# Antibody Fv design against a HIRAN domain-containing protein from Microbacteriaceae

Target sequence: MTTWLTEEFIAGVQHEPLAVTFGEHDLILRRSDARRNGTPGYGAELEVVEGDVVLGYITPYSEHEHGAVRADQFTVALPVLHRTLDGALGEIL

Starting Fv, numbered sequentially along each chain: VH: EVQLVQSGGGLVKPGGSLRLSCAASGITISDYNMSWVRQAPGKGLEWVSVIGNNGETRYADSVKGRFTISRDNSKNTLYLQMNSLRAEDTAVYYCARTEFDDDGYGYFDYWGQGTLVTVSS VL: DIQMTQSPSSLSASVGDRVTITCRASQSIGDDLNWYQQKPGKAPKLLIYAADTLQSGVPSRFSGSGSETEFTLTISSLHPDDFATYYCQQLDLVGPYTFGQGTKVEIK

This is the structural model for those sequences.
Amino acid sequence: MTTWLTEEFIAGVQHEPLAVTFGEHDLILRRSDARRNGTPGYGAELEVVEGDVVLGYITPYSEHEHGAVRADQFTVALPVLHRTLDGALGEIL
Amino acid sequence: EVQLVQSGGGLVKPGGSLRLSCAASGITISDYNMSWVRQAPGKGLEWVSVIGNNGETRYADSVKGRFTISRDNSKNTLYLQMNSLRAEDTAVYYCARTEFDDDGYGYFDYWGQGTLVTVSS
Amino acid sequence: DIQMTQSPSSLSASVGDRVTITCRASQSIGDDLNWYQQKPGKAPKLLIYAADTLQSGVPSRFSGSGSETEFTLTISSLHPDDFATYYCQQLDLVGPYTFGQGTKVEIK
Repeated sequence: MTTWLTEEFIAGVQHEPLAVTFGEHDLILRRSDARRNGTPGYGAELEVVEGDVVLGYITPYSEHEHGAVRADQFTVALPVLHRTLDGALGEIL
Repeated sequence: EVQLVQSGGGLVKPGGSLRLSCAASGITISDYNMSWVRQAPGKGLEWVSVIGNNGETRYADSVKGRFTISRDNSKNTLYLQMNSLRAEDTAVYYCARTEFDDDGYGYFDYWGQGTLVTVSS
Repeated sequence: DIQMTQSPSSLSASVGDRVTITCRASQSIGDDLNWYQQKPGKAPKLLIYAADTLQSGVPSRFSGSGSETEFTLTISSLHPDDFATYYCQQLDLVGPYTFGQGTKVEIK
């Protein structure tokens, strides 16, 4: 089933973390307070975690659109637009 | 030493097209975010476009749909394809490296010499 | 979009004067503010990034301060080489990267 990255989906996961199996990975999606720098409001919406390791983030892309970025690129890479959860997880992993 | 050497400017009629080039040496441009910034005669600086180290692109609203930023990694060269040119696109165009420090603060640290684009009947 | 408003638009000062230029953001931008110097016919030159971090090779008479919505560039003792136009800039990774309208500093 296709899971769409909608405002409703994002808000739901921010309220209650979501466990996801993606390929051979058991992941947790949850609210992220991560920020690129000191700029208010600029940061991630969700983090994608395996065990104790953050693998990447789901971020704003534009109004009503979301993107994904690997954790090791979070401060420097432009987020890639993804409309589905599987697309975003494929970007991160 | 880092150098950004620009070419491709000139005079063009409204509705016309030009491609600007920014050849880099001393850095590998695919490792960095790269921007175009323009300055109309007697006016301030205006950001035009960025291409990310991952190939993602962003554009100012004023050029969206008309301009395309790209790069050729084998030539270490950044491009700006400008189509449907208008009089208000008349400016000196600069390429610049869009660098970020370890804490994620960004800035333009290396600039090309600038190239003039004049859009006039 | 975040709007950046500089003041004054221009100023005249004598060699040795202390010069202060302000930049105001239409909403809070934390410390994500840069200052550039531009001389006629030349590309801009980065002076300060992250509000107060001096770029390598920039004379120590230049300093930056401020946060959130209000920022200043200070030249502690103006040199003849310092007459130029100065731009502040907000740089959010995804853009747009907005500049102030510029402040022209003229030597009396």

All structures and binding outcomes here are computer predictions, and none was measured.

## Around target Arg36 and Pro79

The first mutant combined VH Asn33His with VL Asp32Asn/Val94Glu and was predicted to bind more tightly than the starting design. In CDR-L3, Glu94 kept valine's packing against target Pro79 and added a salt bridge to target Arg36, which VL Asp92 now also reached. In CDR-L1, Asn32 retained the hydrogen bond to target Thr39, added one to Asn37 and packed against Tyr42. In CDR-H1, His33 preserved the bond to the target's Val76 backbone. Charge pairing and richer polar contacts plausibly helped, though no edit was tested alone. All three were carried forward.

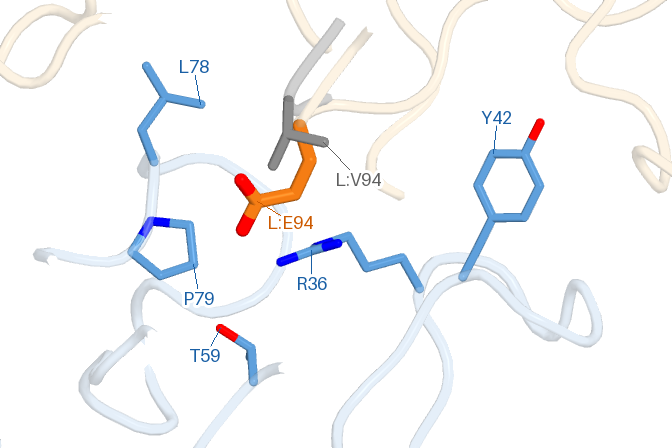
VL Val94Glu near target Arg36 and Pro79, with the old side chain gray, the new one orange and target residues blue. Here and below, any dashes link polar atoms that lie close in one sampled model; the text follows the consensus of the predictions, so the two can differ.

With VH Arg58Tyr, predicted affinity fell sharply. Like arginine, tyrosine at this CDR-H2 position lay against target Tyr61, Leu78 and Leu81 and hydrogen-bonded to the Pro79 backbone. The contacts therefore do not explain the loss, although arginine's charge or flexibility may matter.

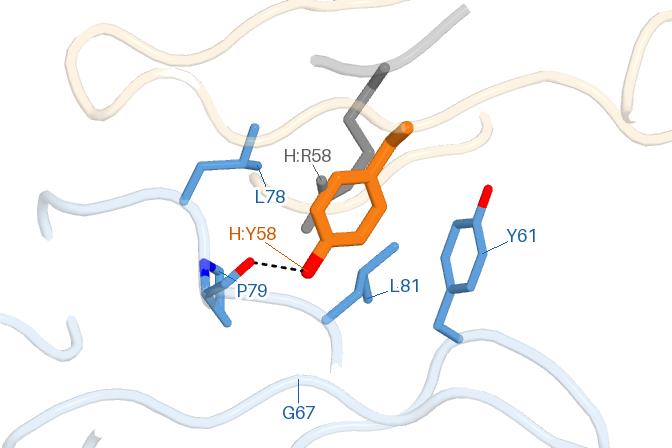
VH Arg58Tyr among target Tyr61, Leu78, Pro79 and Leu81.

## CDR-H3 and the VL loops

VH Gly104Tyr with VL Asp92Tyr was predicted to bind far worse than the best design so far. Glycine had only grazed the target, whereas Tyr104 in CDR-H3 packed against target Arg36, Thr75 and Val76 and formed hydrogen bonds with Asn37 and Ala77. However, VL Leu93 lost target Val76 and Ala77, suggesting that the new ring displaced existing packing. Tyr92 stayed against target Tyr42 without the Arg36 salt bridge. Either edit could have been responsible.

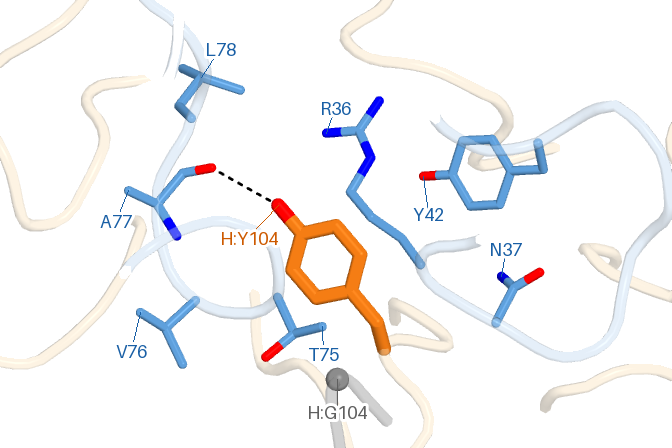
VH Gly104Tyr with target Arg36, Asn37 and Thr75 through Leu78.

Pairing VH Gly104Leu with VL Ser28Val was predicted to weaken binding greatly. Leu104 packed against target Thr75, while Val28 in CDR-L1 remained as peripheral as serine. The contacts show no clear cause, but CDR-H3 may need glycine's small size or backbone freedom.

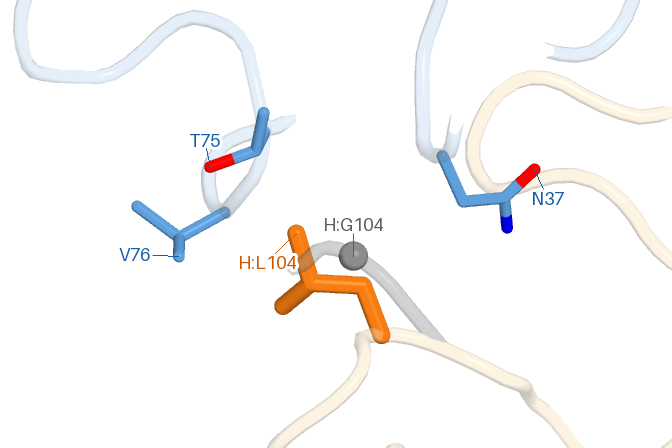
VH Gly104Leu beside target Asn37, Thr75 and Val76.

VH Asp103His with VL Ile29Lys/Leu93Asn lowered predicted affinity. Residue 103 stayed marginal, and Lys29 still lay against target Tyr42. Asn93 made hydrogen bonds with target Tyr42 and Ala77 but gave up leucine's packing on Val76, Ala77 and Leu78, probably a poor trade on such a nonpolar patch. The VL Asn32 bond to target Thr39 and the VL Asp92 salt bridge also disappeared.

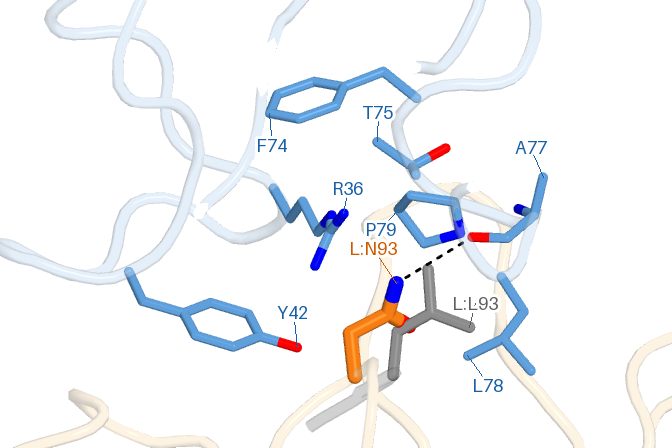
VL Leu93Asn near target Arg36, Tyr42, Ala77 and Leu78.

VH Asn53Asp with VL Ser28Asn was predicted to strengthen binding. Asn28 settled against target Pro40, which serine had only brushed, and the VH Asp103 backbone gained a hydrogen bond to target Asn37. Residue 53 in CDR-H2 had no stable target contact before or after, so any contribution from it was probably indirect. Both edits were kept.

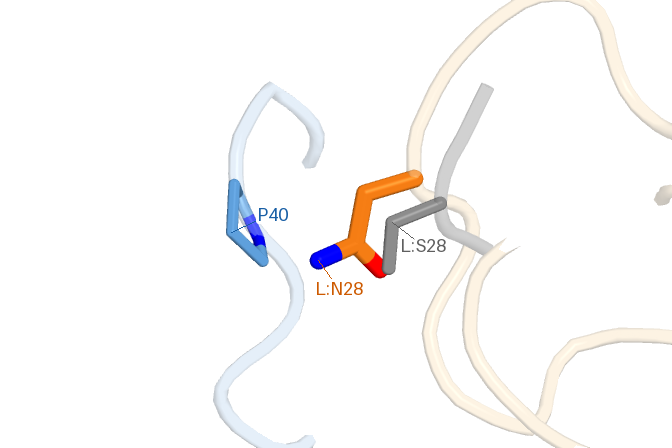
VL Ser28Asn next to target Pro40.

Predicted affinity dropped steeply for VH Asp102Pro with VL Leu93Pro/Glu94Arg. Pro102, which has no backbone NH, lost the backbone hydrogen bond to target Thr75. Pro93 kept target Arg36 but left the Val76 to Leu78 patch. Glu94, which hydrogen-bonded to target Thr59 in the best design so far, gave way to an arginine that bonded to the Gly41 backbone. Placing positive charge near target Arg36 may have compounded these losses.

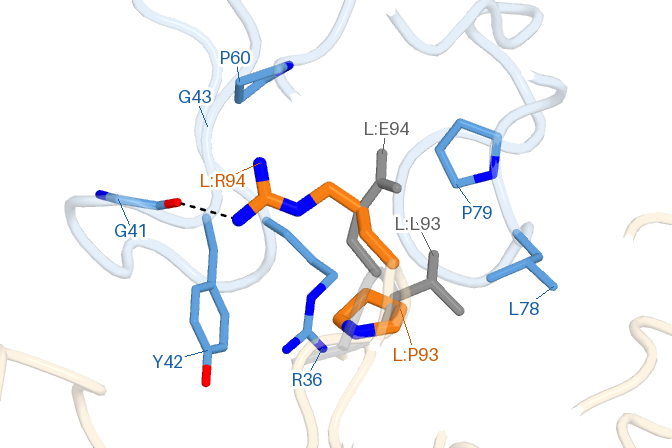
VL Leu93Pro/Glu94Arg with target Arg36, Gly41, Tyr42, Leu78 and Pro79.

The mutant VH Asp101Phe/Tyr105Ala was predicted to bind much more weakly, and its placement on the target was uncertain. Asp101 had been at the fringe of the interface, while Tyr105 had packed against target Asn37. Removing that ring or reshaping CDR-H3 could account for the result.

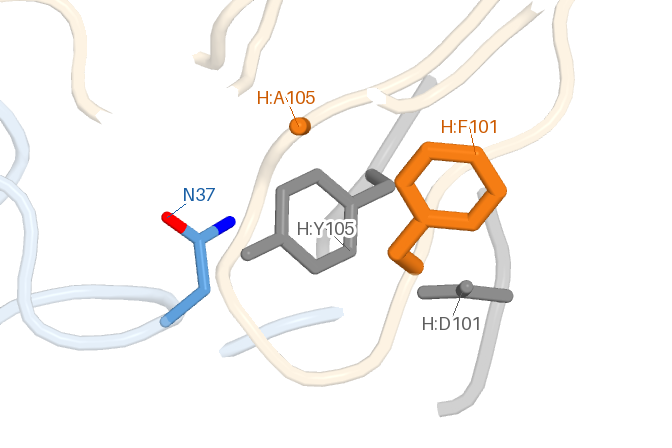
VH Asp101Phe/Tyr105Ala near target Asn37, overlaid on the earlier design's pose.

VL Glu94Ile was predicted to diminish binding substantially. Isoleucine preserved the packing on target Pro79 but could not hydrogen-bond to Thr59, and the backbones of VH Asp102 and Asp103 lost their bonds to the target. This single edit suggests that packing alone is insufficient here and that a carboxylate suits the site between target Arg36 and Thr59.

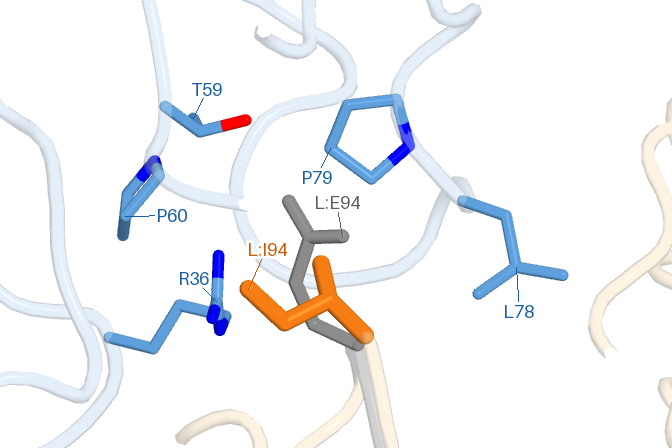
VL Glu94Ile among target Arg36, Thr59 and Pro79.

## CDR-H2, CDR-L1 and their neighbors

VH Ile51Trp was predicted to bind far worse, with no dependable model of the complex. Ile51 had scarcely reached target Leu78, so little direct contact was at stake. The large indole may instead have disturbed the packing that supports CDR-H2.

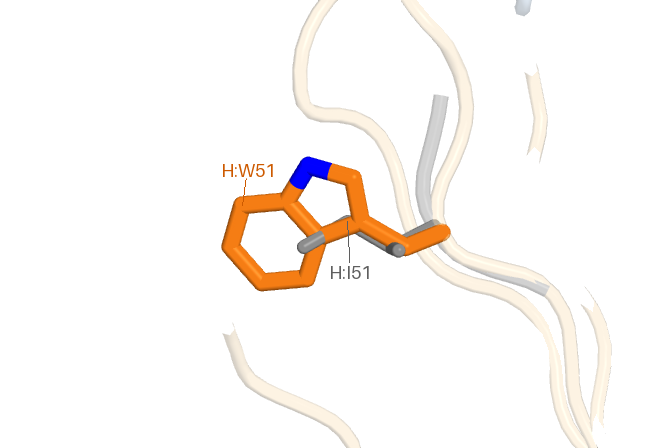
VH Ile51Trp overlaid on the earlier design's pose, with no target residue close enough to draw.

For VH Glu56Asn with VL Asn28Ser/Asn32Asp, predicted affinity fell a long way and the binding mode became unclear. Glu56 in CDR-H2 had rested against target Leu78 and Val80, which the shorter asparagine might not reach. The VL edits restored the starting residues, putting the contacts with target Pro40, Asn37 and Tyr42 at risk. These effects could not be separated.

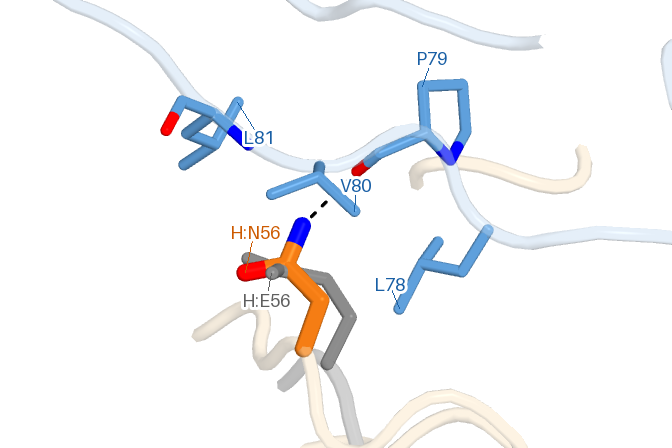
VH Glu56Asn beside target Leu78 through Leu81.

VL Ile29Met was predicted to bind more weakly. Its backbone gained a hydrogen bond to target Thr39, but isoleucine's packing against Tyr42 was gone. Nearby VL Asn32 also lost target Tyr42 and its hydrogen bond to Asn37. The branched isoleucine may hold CDR-L1 in shape better than a long, flexible side chain.

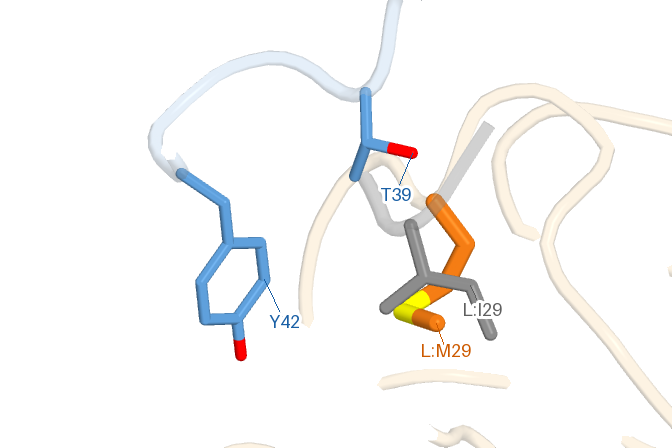
VL Ile29Met near target Thr39 and Tyr42.

VH Ile51Val/Gly104Phe with VL Leu93Ile was predicted to weaken binding severely and could not be placed reliably. VH residues 51 and 104 had made only glancing contact, whereas Leu93 had covered target Arg36 and Val76 through Leu78. Altered branching might spoil that fit, but this was also another mutant with bulk in place of Gly104.

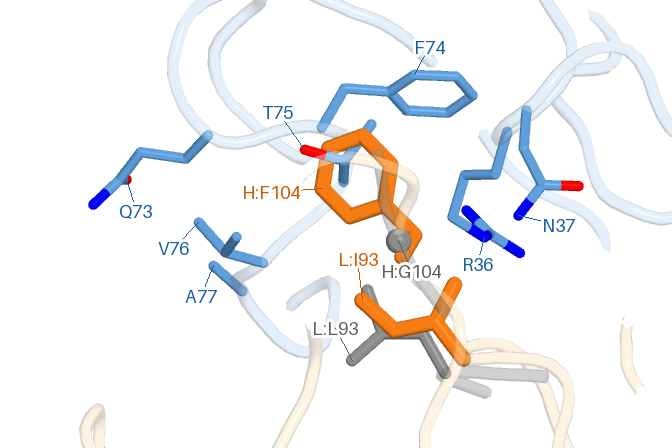
VH Gly104Phe and VL Leu93Ile near target Arg36, Asn37 and Val76, overlaid on the earlier design's pose.

Combining VH Glu56Leu with VL Asn32Tyr brought a large fall in predicted affinity and left the orientation in doubt. Leucine might seem suited to target Leu78 and Val80, but it removed glutamate's polar tip. Tyrosine probably could not reproduce the compact amide's hydrogen bonds to target Asn37 and Thr39.

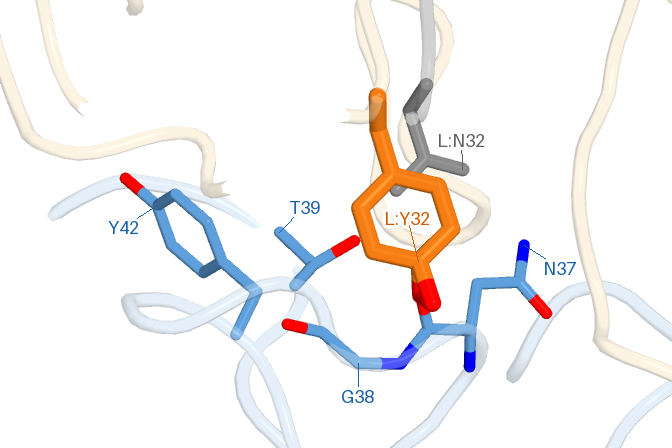
VL Asn32Tyr beside target Asn37, Gly38, Thr39 and Tyr42.

VH Glu56Trp/Arg58Met with VL Leu91Met was predicted to bind far more weakly, again without a trustworthy structure. Leu91 in CDR-L3 had only skimmed target Tyr42. The VH edits removed both charged side chains lying along target Leu78 to Leu81, and methionine cannot supply arginine's side-chain hydrogen bonding, which makes them the likelier causes.

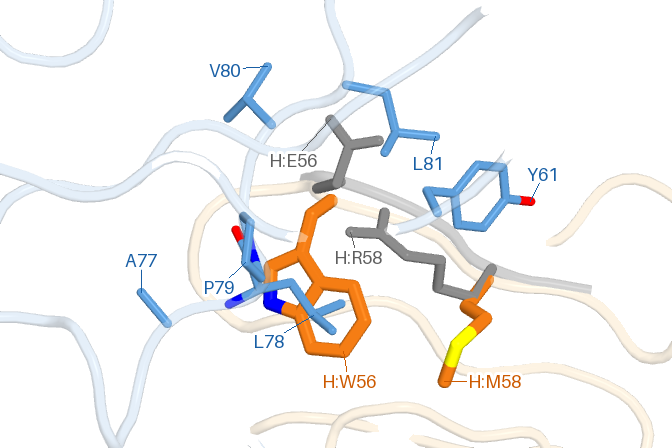
VH Glu56Trp/Arg58Met near target Tyr61 and Leu78 through Leu81, overlaid on the earlier design's pose.

## Around target Asn37 and Tyr42

Predicted affinity fell with VH Tyr105Leu. Leucine still packed against target Asn37, but VH Asp103 lost its hydrogen bond to that residue, and VL Asn32 lost its bonds to target Asn37 and Thr39. The aromatic ring may help position this target loop for its other partners.

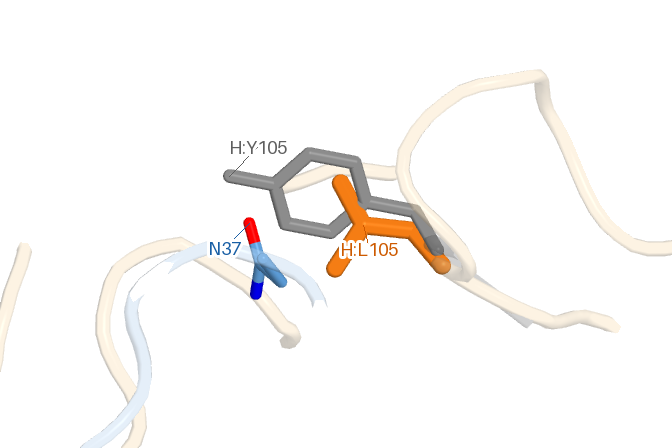
VH Tyr105Leu against target Asn37.

VL Asp92Leu was predicted to boost binding. Leucine gave up the salt bridge to target Arg36 and stayed against Tyr42, an aromatic surface that probably suits it better than aspartate. VL Glu94 paired with Arg36 in this model, perhaps making the other acid dispensable. Target Tyr42 lost its contacts with VL Ile2, Ile29 and Gln90 but gained hydrogen bonds to the backbones of VH Gly104 and VL Leu93. VH Glu56 also bonded to the target's Leu81 backbone. The edit was kept, and it hints that the earlier Asp92Tyr mutant suffered from added bulk more than from the lost charge.

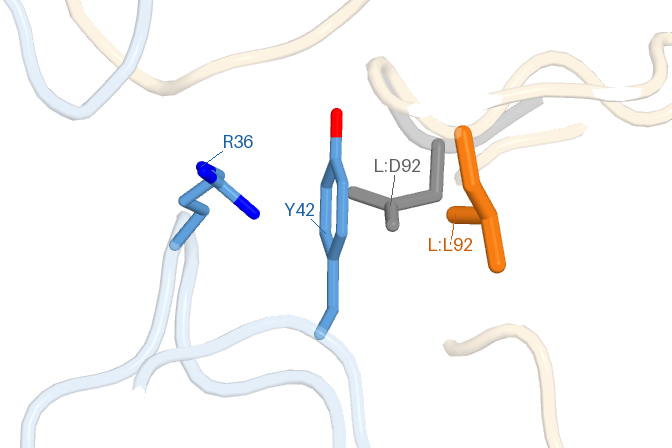
VL Asp92Leu with target Arg36 and Tyr42.

## What the target wants from a binder

The best design overall carried VH Asn33His/Asn53Asp and VL Ser28Asn/Asp32Asn/Asp92Leu/Val94Glu. It had a confidently modelled interface and was predicted to bind much more tightly than the starting Fv.

Final sequence: VH: EVQLVQSGGGLVKPGGSLRLSCAASGITISDYHMSWVRQAPGKGLEWVSVIGDNGETRYADSVKGRFTISRDNSKNTLYLQMNSLRAEDTAVYYCARTEFDDDGYGYFDYWGQGTLVTVSS VL: DIQMTQSPSSLSASVGDRVTITCRASQNIGDNLNWYQQKPGKAPKLLIYAADTLQSGVPSRFSGSGSETEFTLTISSLHPDDFATYYCQQLLLEGPYTFGQGTKVEIK

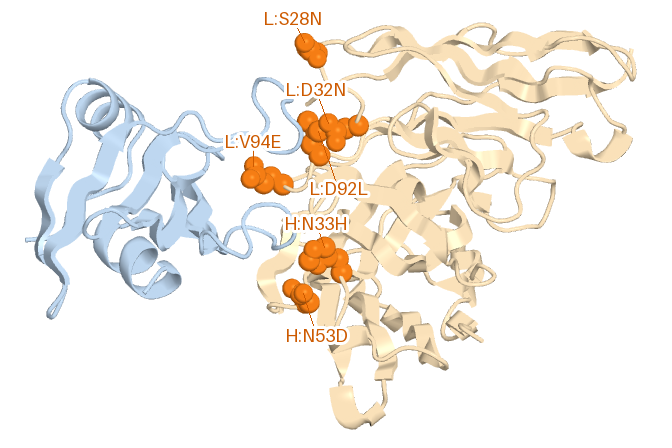
The final complex, with the target pale blue, the binder pale orange and side chains that differ from the start as orange spheres.

The predictions favor a CDR-L3 that combines nonpolar packing with one well-placed acid: VL Leu92 against target Tyr42, VL Leu93 across Val76 to Leu78, and VL Glu94 near Arg36 and Thr59. At the target's Asn37 to Pro40 loop, they favor aromatic VH Tyr105 and the small amides of VL Asn28 and Asn32, with VL Ile29 retained.

Along target Val76 to Leu81, the models favor side chains that can hydrogen-bond to exposed backbone: VH His33, Asn54, Glu56 and Arg58, the last two long enough to pack as well. CDR-H3 binds largely through its own backbone at residues 102 to 104, which argues for keeping Gly104 and against proline at 102.

The clearest edits to avoid, each predicted to weaken binding on its own, were VH Ile51Trp, Arg58Tyr and Tyr105Leu and VL Ile29Met and Glu94Ile. Bulk at VH 104 and replacement of VH Glu56 or VL Leu93 were also disfavored, though only ever tested alongside other edits.